Client: The target is an ArsR family transcriptional regulator from a cyanobacterium: MPSSNLSGMLTCFRALSDPIRLNVINLLQEKEMCVGDICLALKIAQPKLSFHLRVLRESGLLQTRQEGRWIYYRLNPLQFQALIESLAQSASD

The starting antibody Fv is: VH: EVQLQQSGPELVKPGASVKMSCKASGYNFTSDAMHWVKQKPGQGLEWIGFIRPKTGTTKYNEKFKGKATLTSDKSSSTAYMELSSLTSKDSAVYYCARGLSPDDSFGYWGQGTTLTVSS VL: DVLMTQTPLSLPVSLGDQASISCRSSQSLENDLGNTYLEWYLQKPGQSPKLLIYKVSNRFSGVPDRFSGSGSGTDFTLKISRVEAEDLGVYYCFQGTGFPETFGGGTKLEIK

In silico complex, binder last:
Amino acid sequence: MPSSNLSGMLTCFRALSDPIRLNVINLLQEKEMCVGDICLALKIAQPKLSFHLRVLRESGLLQTRQEGRWIYYRLNPLQFQALIESLAQSASD
Amino acid sequence: EVQLQQSGPELVKPGASVKMSCKASGYNFTSDAMHWVKQKPGQGLEWIGFIRPKTGTTKYNEKFKGKATLTSDKSSSTAYMELSSLTSKDSAVYYCARGLSPDDSFGYWGQGTTLTVSS
Amino acid sequence: DVLMTQTPLSLPVSLGDQASISCRSSQSLENDLGNTYLEWYLQKPGQSPKLLIYKVSNRFSGVPDRFSGSGSGTDFTLKISRVEAEDLGVYYCFQGTGFPETFGGGTKLEIK
């Protein structure tokens, strides 16, 4: 389990502990979005949003793809599943 | 040879709509985005938005939402821009430009379509 | 919107001179993946713009090596080592990193 590492789990929980980043995750439930689309949806200036997207990407919770010069962000389901499994083990034990 | 051939000049009255075209040749039309750029006389350049012909995906500068509508026809390798509810502020030259893969730089431009809106 | 400020607005030169045009952006043009989408275009009277430089310093196909681009972050420069008559016109910088994509106001390169 890559995210069963305490340091990796801590990084993910720190990334989740912000209302802007939780709103980003909510927006990305249905489809990938570029930074401009997310800025418009959340009414946040692009430099501020880019900081939050970097935090989420570096935690492994978001993945990116590039098309032309546009970066599209999407949820990383493997990383979320690893967190769920880690939490579930604590609840069982 | 890559060419982007735009439709001819338009003279229209306020309140009308116009649809201009950009016919592409010399490359795979669906491989690259088509961008549109406005230039008012004696002024600089303003990015309107793009269409990806492969998927129909569009992005618009917020200033042009509701004003411009971008479409394309893969079978004729032609991109279109419709401008609605025209006013004198819409009088300009409008360019199409091919966004070259992989960096989306505007390496090839149409010759421009001059739009004049006068009462 | 990302503001792109060019200086000077007008640059009179003699043929054979070196020319230097500055472009400054209101925010960094480096994206999350380390790419900087700063480009330079030349528009001659009565013509469409033409791409000169992409990604800060790469010359587009057919562009003479007397053109060079440099810079990073918010500060960028286009240099022409020996100005020729075909180089006259209006130079625009452009950024494609931020949304919306934006052009600078232009620099007119003209004969003294």
């Amino acid at each position: 389990m890559p995210s069963s590492n305490l340091s990796g789990m801590l990084t993910c929980f720190r990334a989740l502990s912000d209302p802007i980043r939780l709103n980003v995750i909510n927006l990305l439930q249905e489809k990938e979005m570029c930074v401009g689309d997310i800025c418009l949806a959340l009414k946040i200036a692009q430099p501020k949003l880019s900081f939050h997207l970097r935090v989420l990407r570096e935690s492994g919770l978001l993945q990116t793809r590039q098309e032309g010069r546009w970066i599209y962000y999407r949820l990383n389901p493997l990383q979320f599943q690893a967190l769920i499994e880690s939490l579930a083990q604590s609840a069982s034990d | 040879e890559v060419q982007l051939q735009q439709s001819g000049p338009e003279l229209v009255k306020p309140g009308a709509s116009v649809k201009m075209s950009c016919k592409a040749s010399g490359y795979n039309f669906t491989s690259d985005a088509m961008h549109w750029v406005k230039q008012k006389p004696g002024q600089g350049l303003e990015w309107i938005g793009f269409i990806r012909p492969k998927t129909g995906t569009t992005k618009y500068n917020e200033k042009f939402k509701g004003k411009a509508t971008l479409t394309s026809d893969k079978s004729s390798s032609t991109a279109y821009m419709e401008l609605s509810s025209l006013t004198s502020k819409d009088s300009a030259v409008y360019y199409c430009a091919r966004g070259l893969s992989p960096d989306d730089s505007f390496g090839y431009w149409g010759q421009g379509t001059t739009l004049t809106v006068s009462s | 919107d990302v503001l792109m400020t060019q200086t000077p607005l007008s640059l009179p030169v003699s043929l054979g001179d070196q020319a230097s045009i500055s472009c400054r952006s209101s925010q960094s043009l480096e994206n999350d993946l380390g790419n900087t989408y700063l480009e330079w275009y030349l528009q001659k009277p009565g013509q469409s713009p033409k791409l000169l430089i992409y990604k800060v310093s790469n010359r587009f196909s057919g562009v003479p090596d007397r053109f060079s681009g440099s810079g990073s972050g918010t500060d960028f420069t286009l240099k022409i080592s020996r100005v020729e008559a075909e180089d006259l016109g209006v130079y625009y910088c452009f950024q494609g990193t931020g949304f919306p994509e934006t052009f600078g106001g232009g620099t007119k390169l003209e004969i003294k």

Consultant: Every structure and binding verdict here comes from computation, not measurement.

Client: Can you tell me whether glutamate in place of H:Thr57 improves or worsens binding? H: and L: mark the antibody's heavy and light chains, each numbered sequentially.

Consultant: It improves predicted binding and becomes the baseline. This CDR-H2 threonine has no steady contact, whereas glutamate lies against the target's Tyr72 and hydrogen-bonds to it, as H:Arg52 now does too. That apparently outweighs the like charge of the target's nearby Glu67.

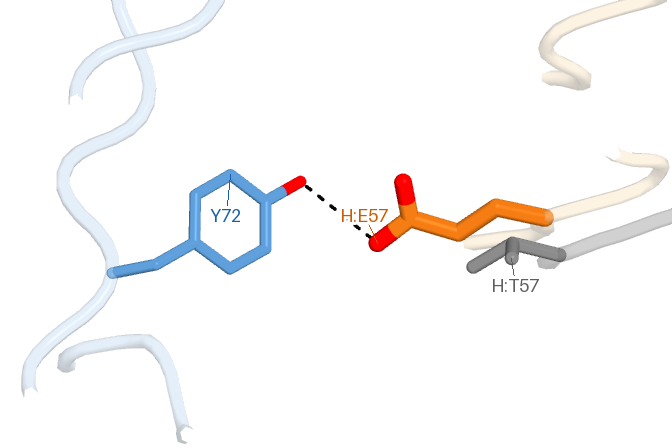
Glutamate in place of H:Thr57 beside target Tyr72, with the old side chain gray, the new one orange and the target blue. The close-ups each come from a single predicted structure, whose polar contacts are dashed; the text follows the consensus of the predictions, so the two can differ.

Client: How's binding affected by tyrosine in place of H:Pro102?

Consultant: It isn't, really, in the prediction, so the baseline stays. Either residue at this CDR-H3 position only grazes the target's Gly68 and Arg69, though neighboring contacts shift.

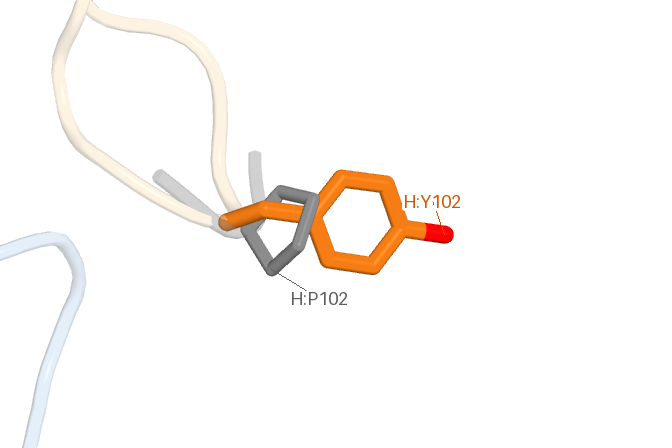
Tyrosine in place of H:Pro102, with no target residue close enough to draw.

Client: Comment on whether this set favors binding: threonine in place of H:Asp103, methionine in place of L:Gln27 and glutamate in place of L:Tyr37.

Consultant: It favors predicted binding, and all three carry forward. In CDR-L1, L:Glu37 gives up tyrosine's hydrogen bond to target Gln66 for a salt bridge with target Arg69, while L:Met27 extends its contact from target Pro47 to Gln46. H:Thr103 stays peripheral, but H:Asp104 also bridges to Arg69. Charge pairing plausibly helps, though the swaps share the credit.

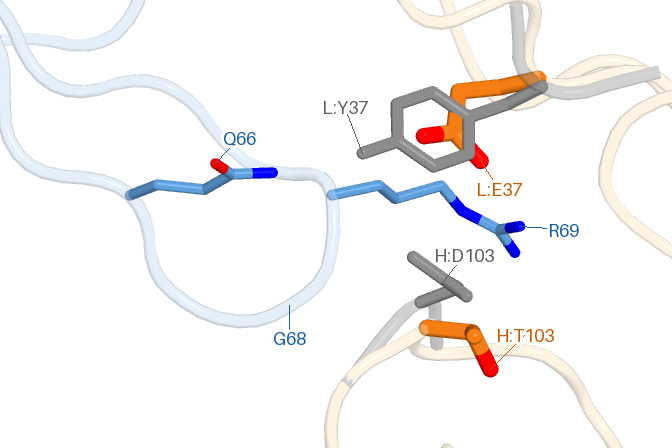
Glutamate in place of L:Tyr37 and threonine in place of H:Asp103, with target Gln66, Gly68 and Arg69.

Client: Claim: a variant with alanine in place of H:Ser105 binds about as well as the baseline. True or false?

Consultant: True, as modelled. Both residues merely brush the target's Arg69, so the hydroxyl seems dispensable. The baseline keeps serine.

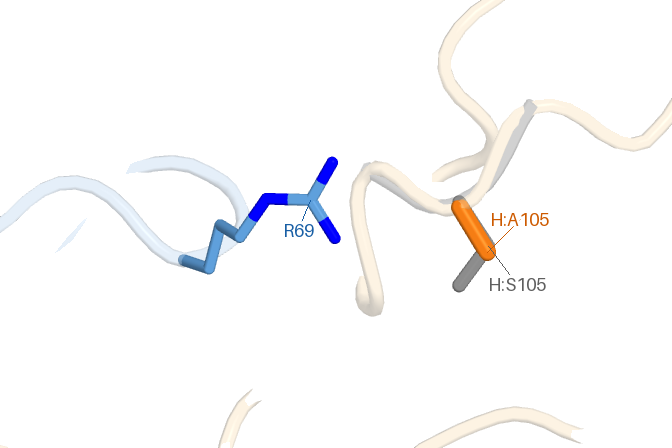
Alanine in place of H:Ser105, with target Arg69.

Client: True or false: valine in place of L:Glu30 would favor binding.

Consultant: False; predicted binding is essentially unaffected, and glutamate stays. Neither side chain at this CDR-L1 position keeps hold of the target.

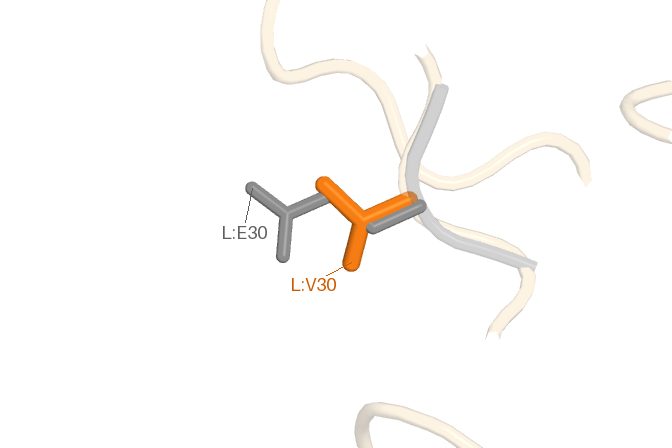
Valine in place of L:Glu30, with no target residue near enough to show.

Client: How does this combination look: serine in place of H:Thr55, glycine in place of H:Ser101, asparagine in place of L:Asp32 and alanine in place of L:Leu33?

Consultant: Promising: predicted binding improves, and all four join the baseline. L:Asn32 gives up aspartate's salt bridge with target Arg57, keeps the hydrogen bond to target Tyr73, and adds others to the target's Arg54 and Ser50 backbone. L:Ala33 still meets target Ile71 but leaves Gln66. H:Ser55 has no steady contact, and H:Gly101 skims target Gly68. The asparagine network is a likely contributor, but isn't tested alone.

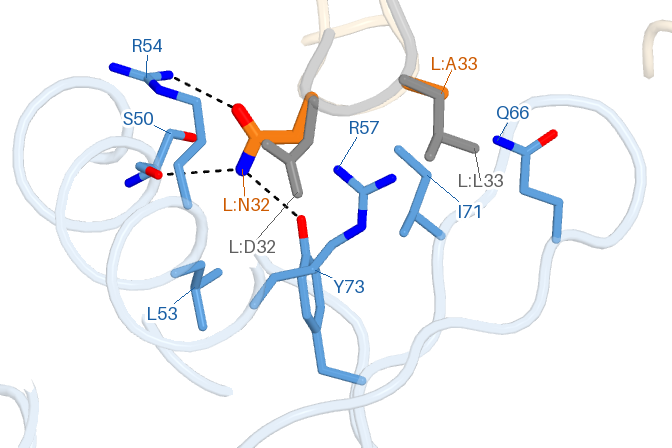
Asparagine in place of L:Asp32 and alanine in place of L:Leu33, with target residues including Ser50, Arg54, Arg57, Ile71 and Tyr73.

Client: Does binding improve or worsen with glutamine in place of L:Asn32, tyrosine in place of L:Gly96 and proline in place of L:Phe99?

Consultant: It worsens greatly in the prediction, with no reliable placement on the target. The swaps lengthen the asparagine, add bulk in CDR-L3 near target Arg69, and remove a ring that rests against target Gly36 and Trp70. Any could be responsible.

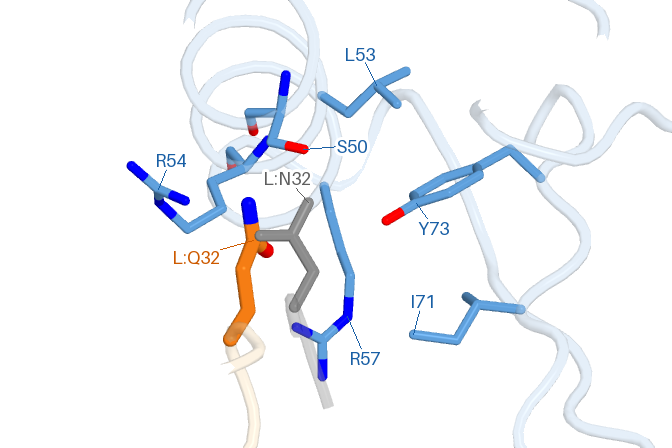
Glutamine in place of L:Asn32, overlaid on the baseline pose near target Ser50, Arg54 and Tyr73.

Client: How's binding affected by proline in place of L:Gly96?

Consultant: Very negatively, by prediction. Proline presses against the target's Arg69, which glycine only skims, but L:Asn31 and L:Ala33 lose target Ile71, and H:Lys59 loses target Cys34. I infer that this position needs glycine's smallness or backbone freedom.

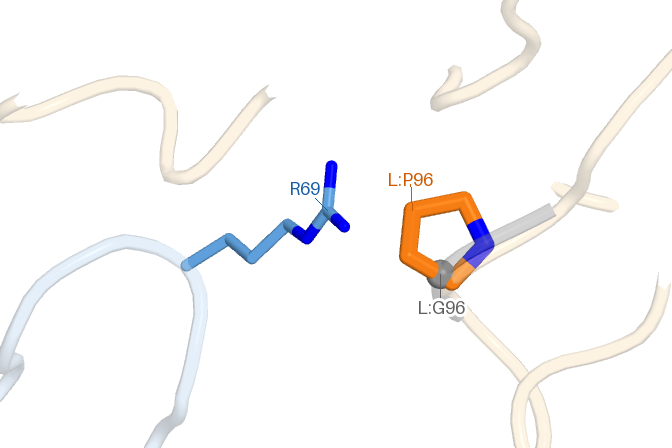
Proline in place of L:Gly96, with target Arg69.

Client: Comment on whether valine in place of L:Asn31 favors or disfavors binding.

Consultant: It strongly disfavors predicted binding. Valine loses asparagine's contact with target Ile71, and neighboring L:Asn32 loses its hydrogen bonds to target Ser50, Arg54 and Tyr73. L:Asn31 probably helps position the loop.

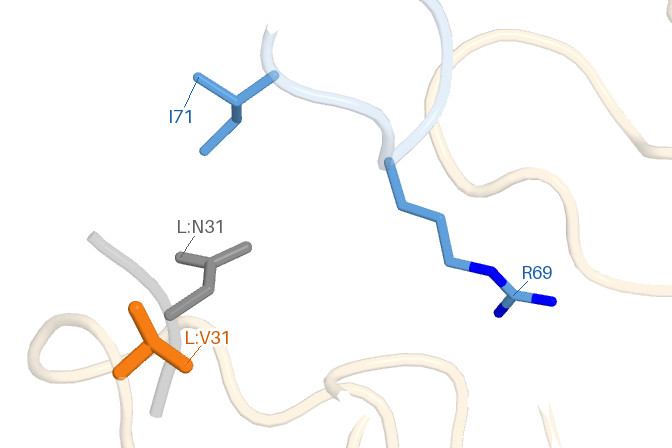
Valine in place of L:Asn31, with target Arg69 and Ile71.

Client: Claim: serine in place of H:Phe50, phenylalanine in place of L:Asn32 and valine in place of L:Gly96 leave binding about equal. True or false?

Consultant: False; the variant is predicted to bind far worse, and its placement is uncertain. It removes a CDR-H2 ring from target Trp70, replaces a hydrogen-bonding amide and fills the glycine position, so blame can't be apportioned.

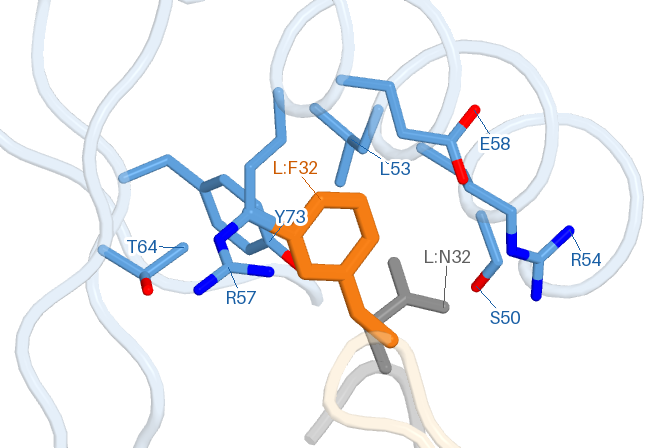
Phenylalanine in place of L:Asn32, with target residues including Ser50, Arg54, Arg57 and Tyr73.

Client: True or false: binding would benefit from lysine in place of L:Asn31, leucine in place of L:Asn32, threonine in place of L:Phe94 and asparagine in place of L:Gly98.

Consultant: False; predicted binding falls sharply, with no dependable arrangement. Both CDR-L1 asparagines go, along with a ring against target Arg69 and a glycine near target Gln46. Lysine may also suit this arginine-rich surface poorly.

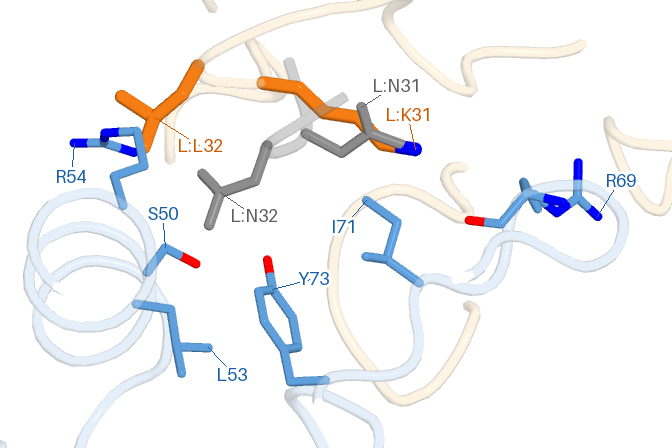
Leucine in place of L:Asn32 and lysine in place of L:Asn31, overlaid on the baseline pose near target Arg54, Arg69, Ile71 and Tyr73.

Client: How does aspartate in place of H:Arg52 look?

Consultant: Very poor; predicted binding deteriorates and no convincing complex emerges. Arginine forms a salt bridge with target Glu67 and a hydrogen bond with target Tyr72. Aspartate is shorter and would probably repel both that glutamate and H:Glu57.

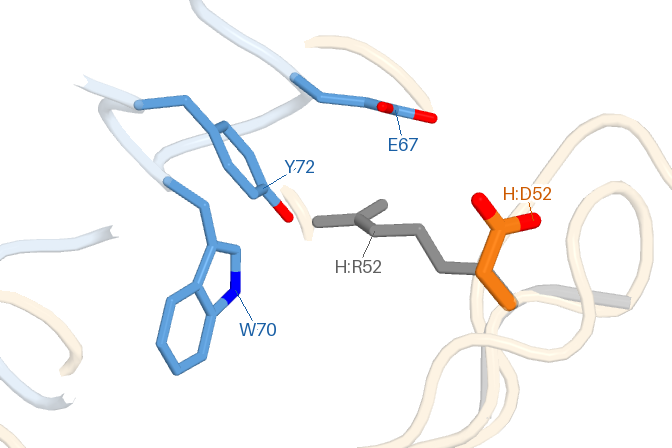
Aspartate in place of H:Arg52, overlaid on the baseline pose near target Glu67, Trp70 and Tyr72.

Client: Can you tell me what happens with glutamine in place of L:Met27, aspartate in place of L:Asn32 and tyrosine in place of L:Glu37?

Consultant: These reversions worsen predicted binding greatly. Glutamine drops target Gln46, and tyrosine regains target Gln66 at the cost of the Arg69 salt bridge. Aspartate bridges to target Arg54 and Arg57 but lacks the Ser50 backbone bond, so extra salt bridges guarantee nothing.

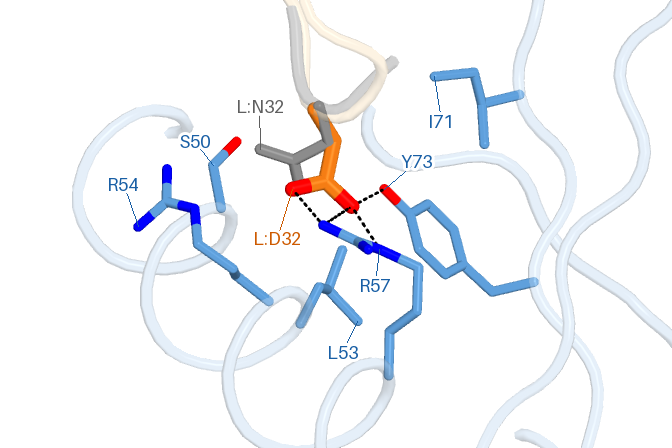
Aspartate in place of L:Asn32, with target residues including Ser50, Arg54, Arg57 and Tyr73.

Client: How's binding affected by glutamine in place of H:Ser105, threonine in place of L:Met27, tryptophan in place of L:Glu37 and tryptophan in place of L:Phe94?

Consultant: Very negatively, as computed. Both tryptophans touch the target's Arg69, but its salt bridges with L:Glu37 and L:Glu39 vanish. Threonine hardly reaches target Pro47, and glutamine makes no steady contact. Bulk seems a poor substitute for charge here, though the swaps aren't separated.

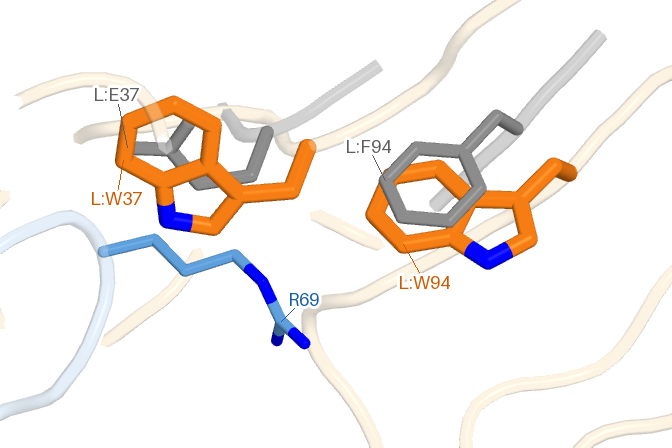
Tryptophans in place of L:Glu37 and L:Phe94, with target Arg69.

Client: Comment on aspartate in place of H:Thr103, aspartate in place of L:Asn32 and tyrosine in place of L:Glu37.

Consultant: They strongly disfavor predicted binding. H:Asp103 gains a backbone hydrogen bond to target Arg69, but L:Tyr37 forfeits the salt bridge there, and L:Asp32 trades the target's Ser50 and Arg54 for Arg57. Both sets of reversions share these light-chain swaps, suggesting that at least one matters.

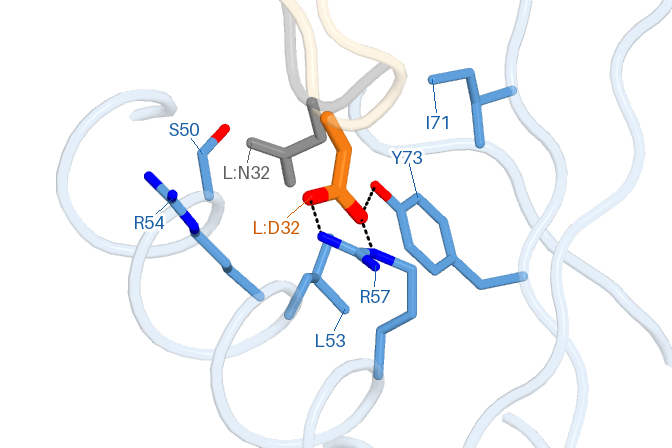
Aspartate in place of L:Asn32, shown among target Ser50, Leu53, Arg54, Arg57, Ile71 and Tyr73.

Client: Claim: threonine in place of H:Ser105, serine in place of L:Glu39 and asparagine in place of L:Gly96 leave binding about equal. True or false?

Consultant: False; predicted binding is far worse, with no trustworthy docking. All three positions border target Arg69. Losing the L:Glu39 salt bridge and replacing the glycine look likelier causes than the peripheral threonine.

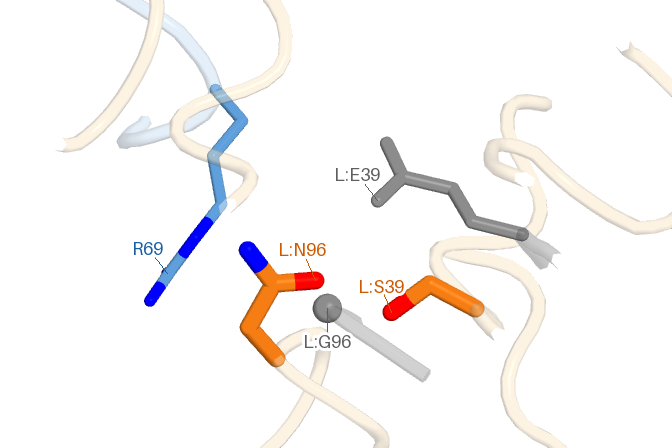
Asparagine in place of L:Gly96 and serine in place of L:Glu39, with target Arg69.

Client: True or false: tryptophan in place of L:Phe99 would favor binding.

Consultant: False; it disfavors predicted binding, plainly but less severely. Tryptophan keeps the contacts with target Gly36 and Trp70 and the backbone hydrogen bond to target Gln46. However, H:Lys59 loses target Cys34 and L:Phe94 loses target Arg69, perhaps because the larger ring shifts the fit.

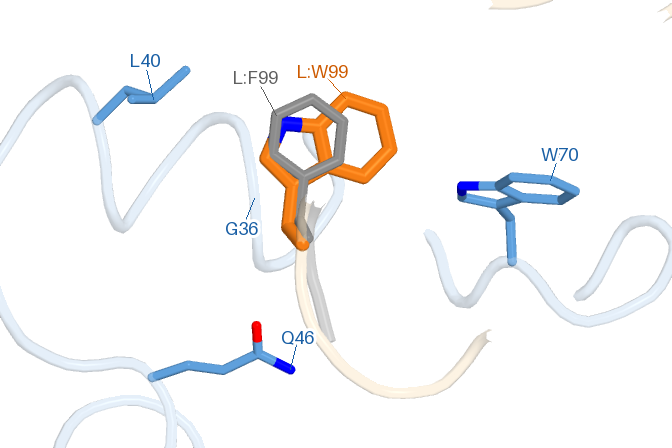
Tryptophan in place of L:Phe99, with target Gly36, Leu40, Gln46 and Trp70.

Client: How does arginine in place of L:Gly96 look?

Consultant: Very poor; predicted binding deteriorates, leaving no credible pose. Like charge beside the target's Arg69 may contribute, but every replacement here, alone or combined, fares badly, which points to crowding or backbone strain.

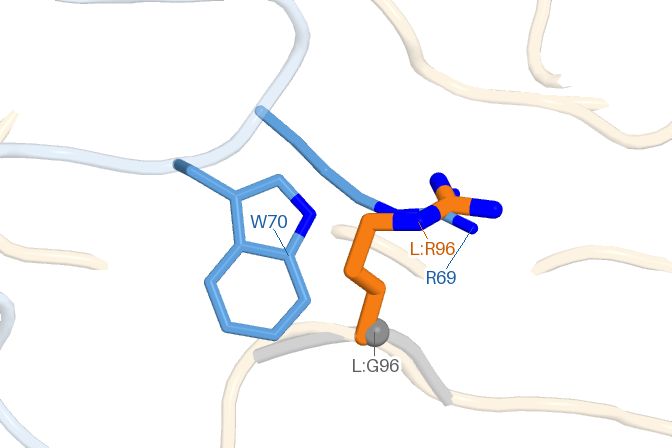
Arginine in place of L:Gly96, overlaid on the baseline pose near target Arg69 and Trp70.

Client: Which design comes out best?

Consultant: The baseline from round six, which has a confidently modelled interface and is predicted to bind far better than the start: VH: EVQLQQSGPELVKPGASVKMSCKASGYNFTSDAMHWVKQKPGQGLEWIGFIRPKSGETKYNEKFKGKATLTSDKSSSTAYMELSSLTSKDSAVYYCARGLGPTDSFGYWGQGTTLTVSS VL: DVLMTQTPLSLPVSLGDQASISCRSSMSLENNAGNTELEWYLQKPGQSPKLLIYKVSNRFSGVPDRFSGSGSGTDFTLKISRVEAEDLGVYYCFQGTGFPETFGGGTKLEIK

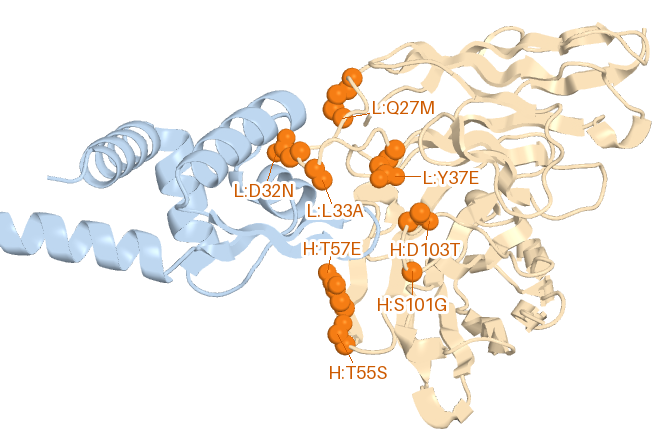
The final complex, with the target pale blue, the binder pale orange and side chains that differ from the start as orange spheres.

Client: What does this target want from a binder?

Consultant: The predictions favor surrounding its Arg69 with acids at L:Glu37, L:Glu39 and L:Glu101, alongside L:Phe94 and H:Asp104. Its Trp70 takes aromatic partners in H:Trp47, H:Phe50 and L:Phe99. Its Glu67 and Tyr72 suit a positive H:Arg52, with H:Glu57 also bonding to the tyrosine. Its Ile71 and the Ser50, Arg54 and Tyr73 patch suit the small neutral amides of L:Asn31 and L:Asn32, although the latter is only tested in combinations.

They disfavor replacing L:Gly96, reversing the charge of H:Arg52, putting valine in place of L:Asn31, enlarging L:Phe99, and sets of swaps that strip acids from around the target's Arg69. Peripheral H:Pro102, H:Ser105 and L:Glu30 tolerate their single swaps but offer no predicted gain.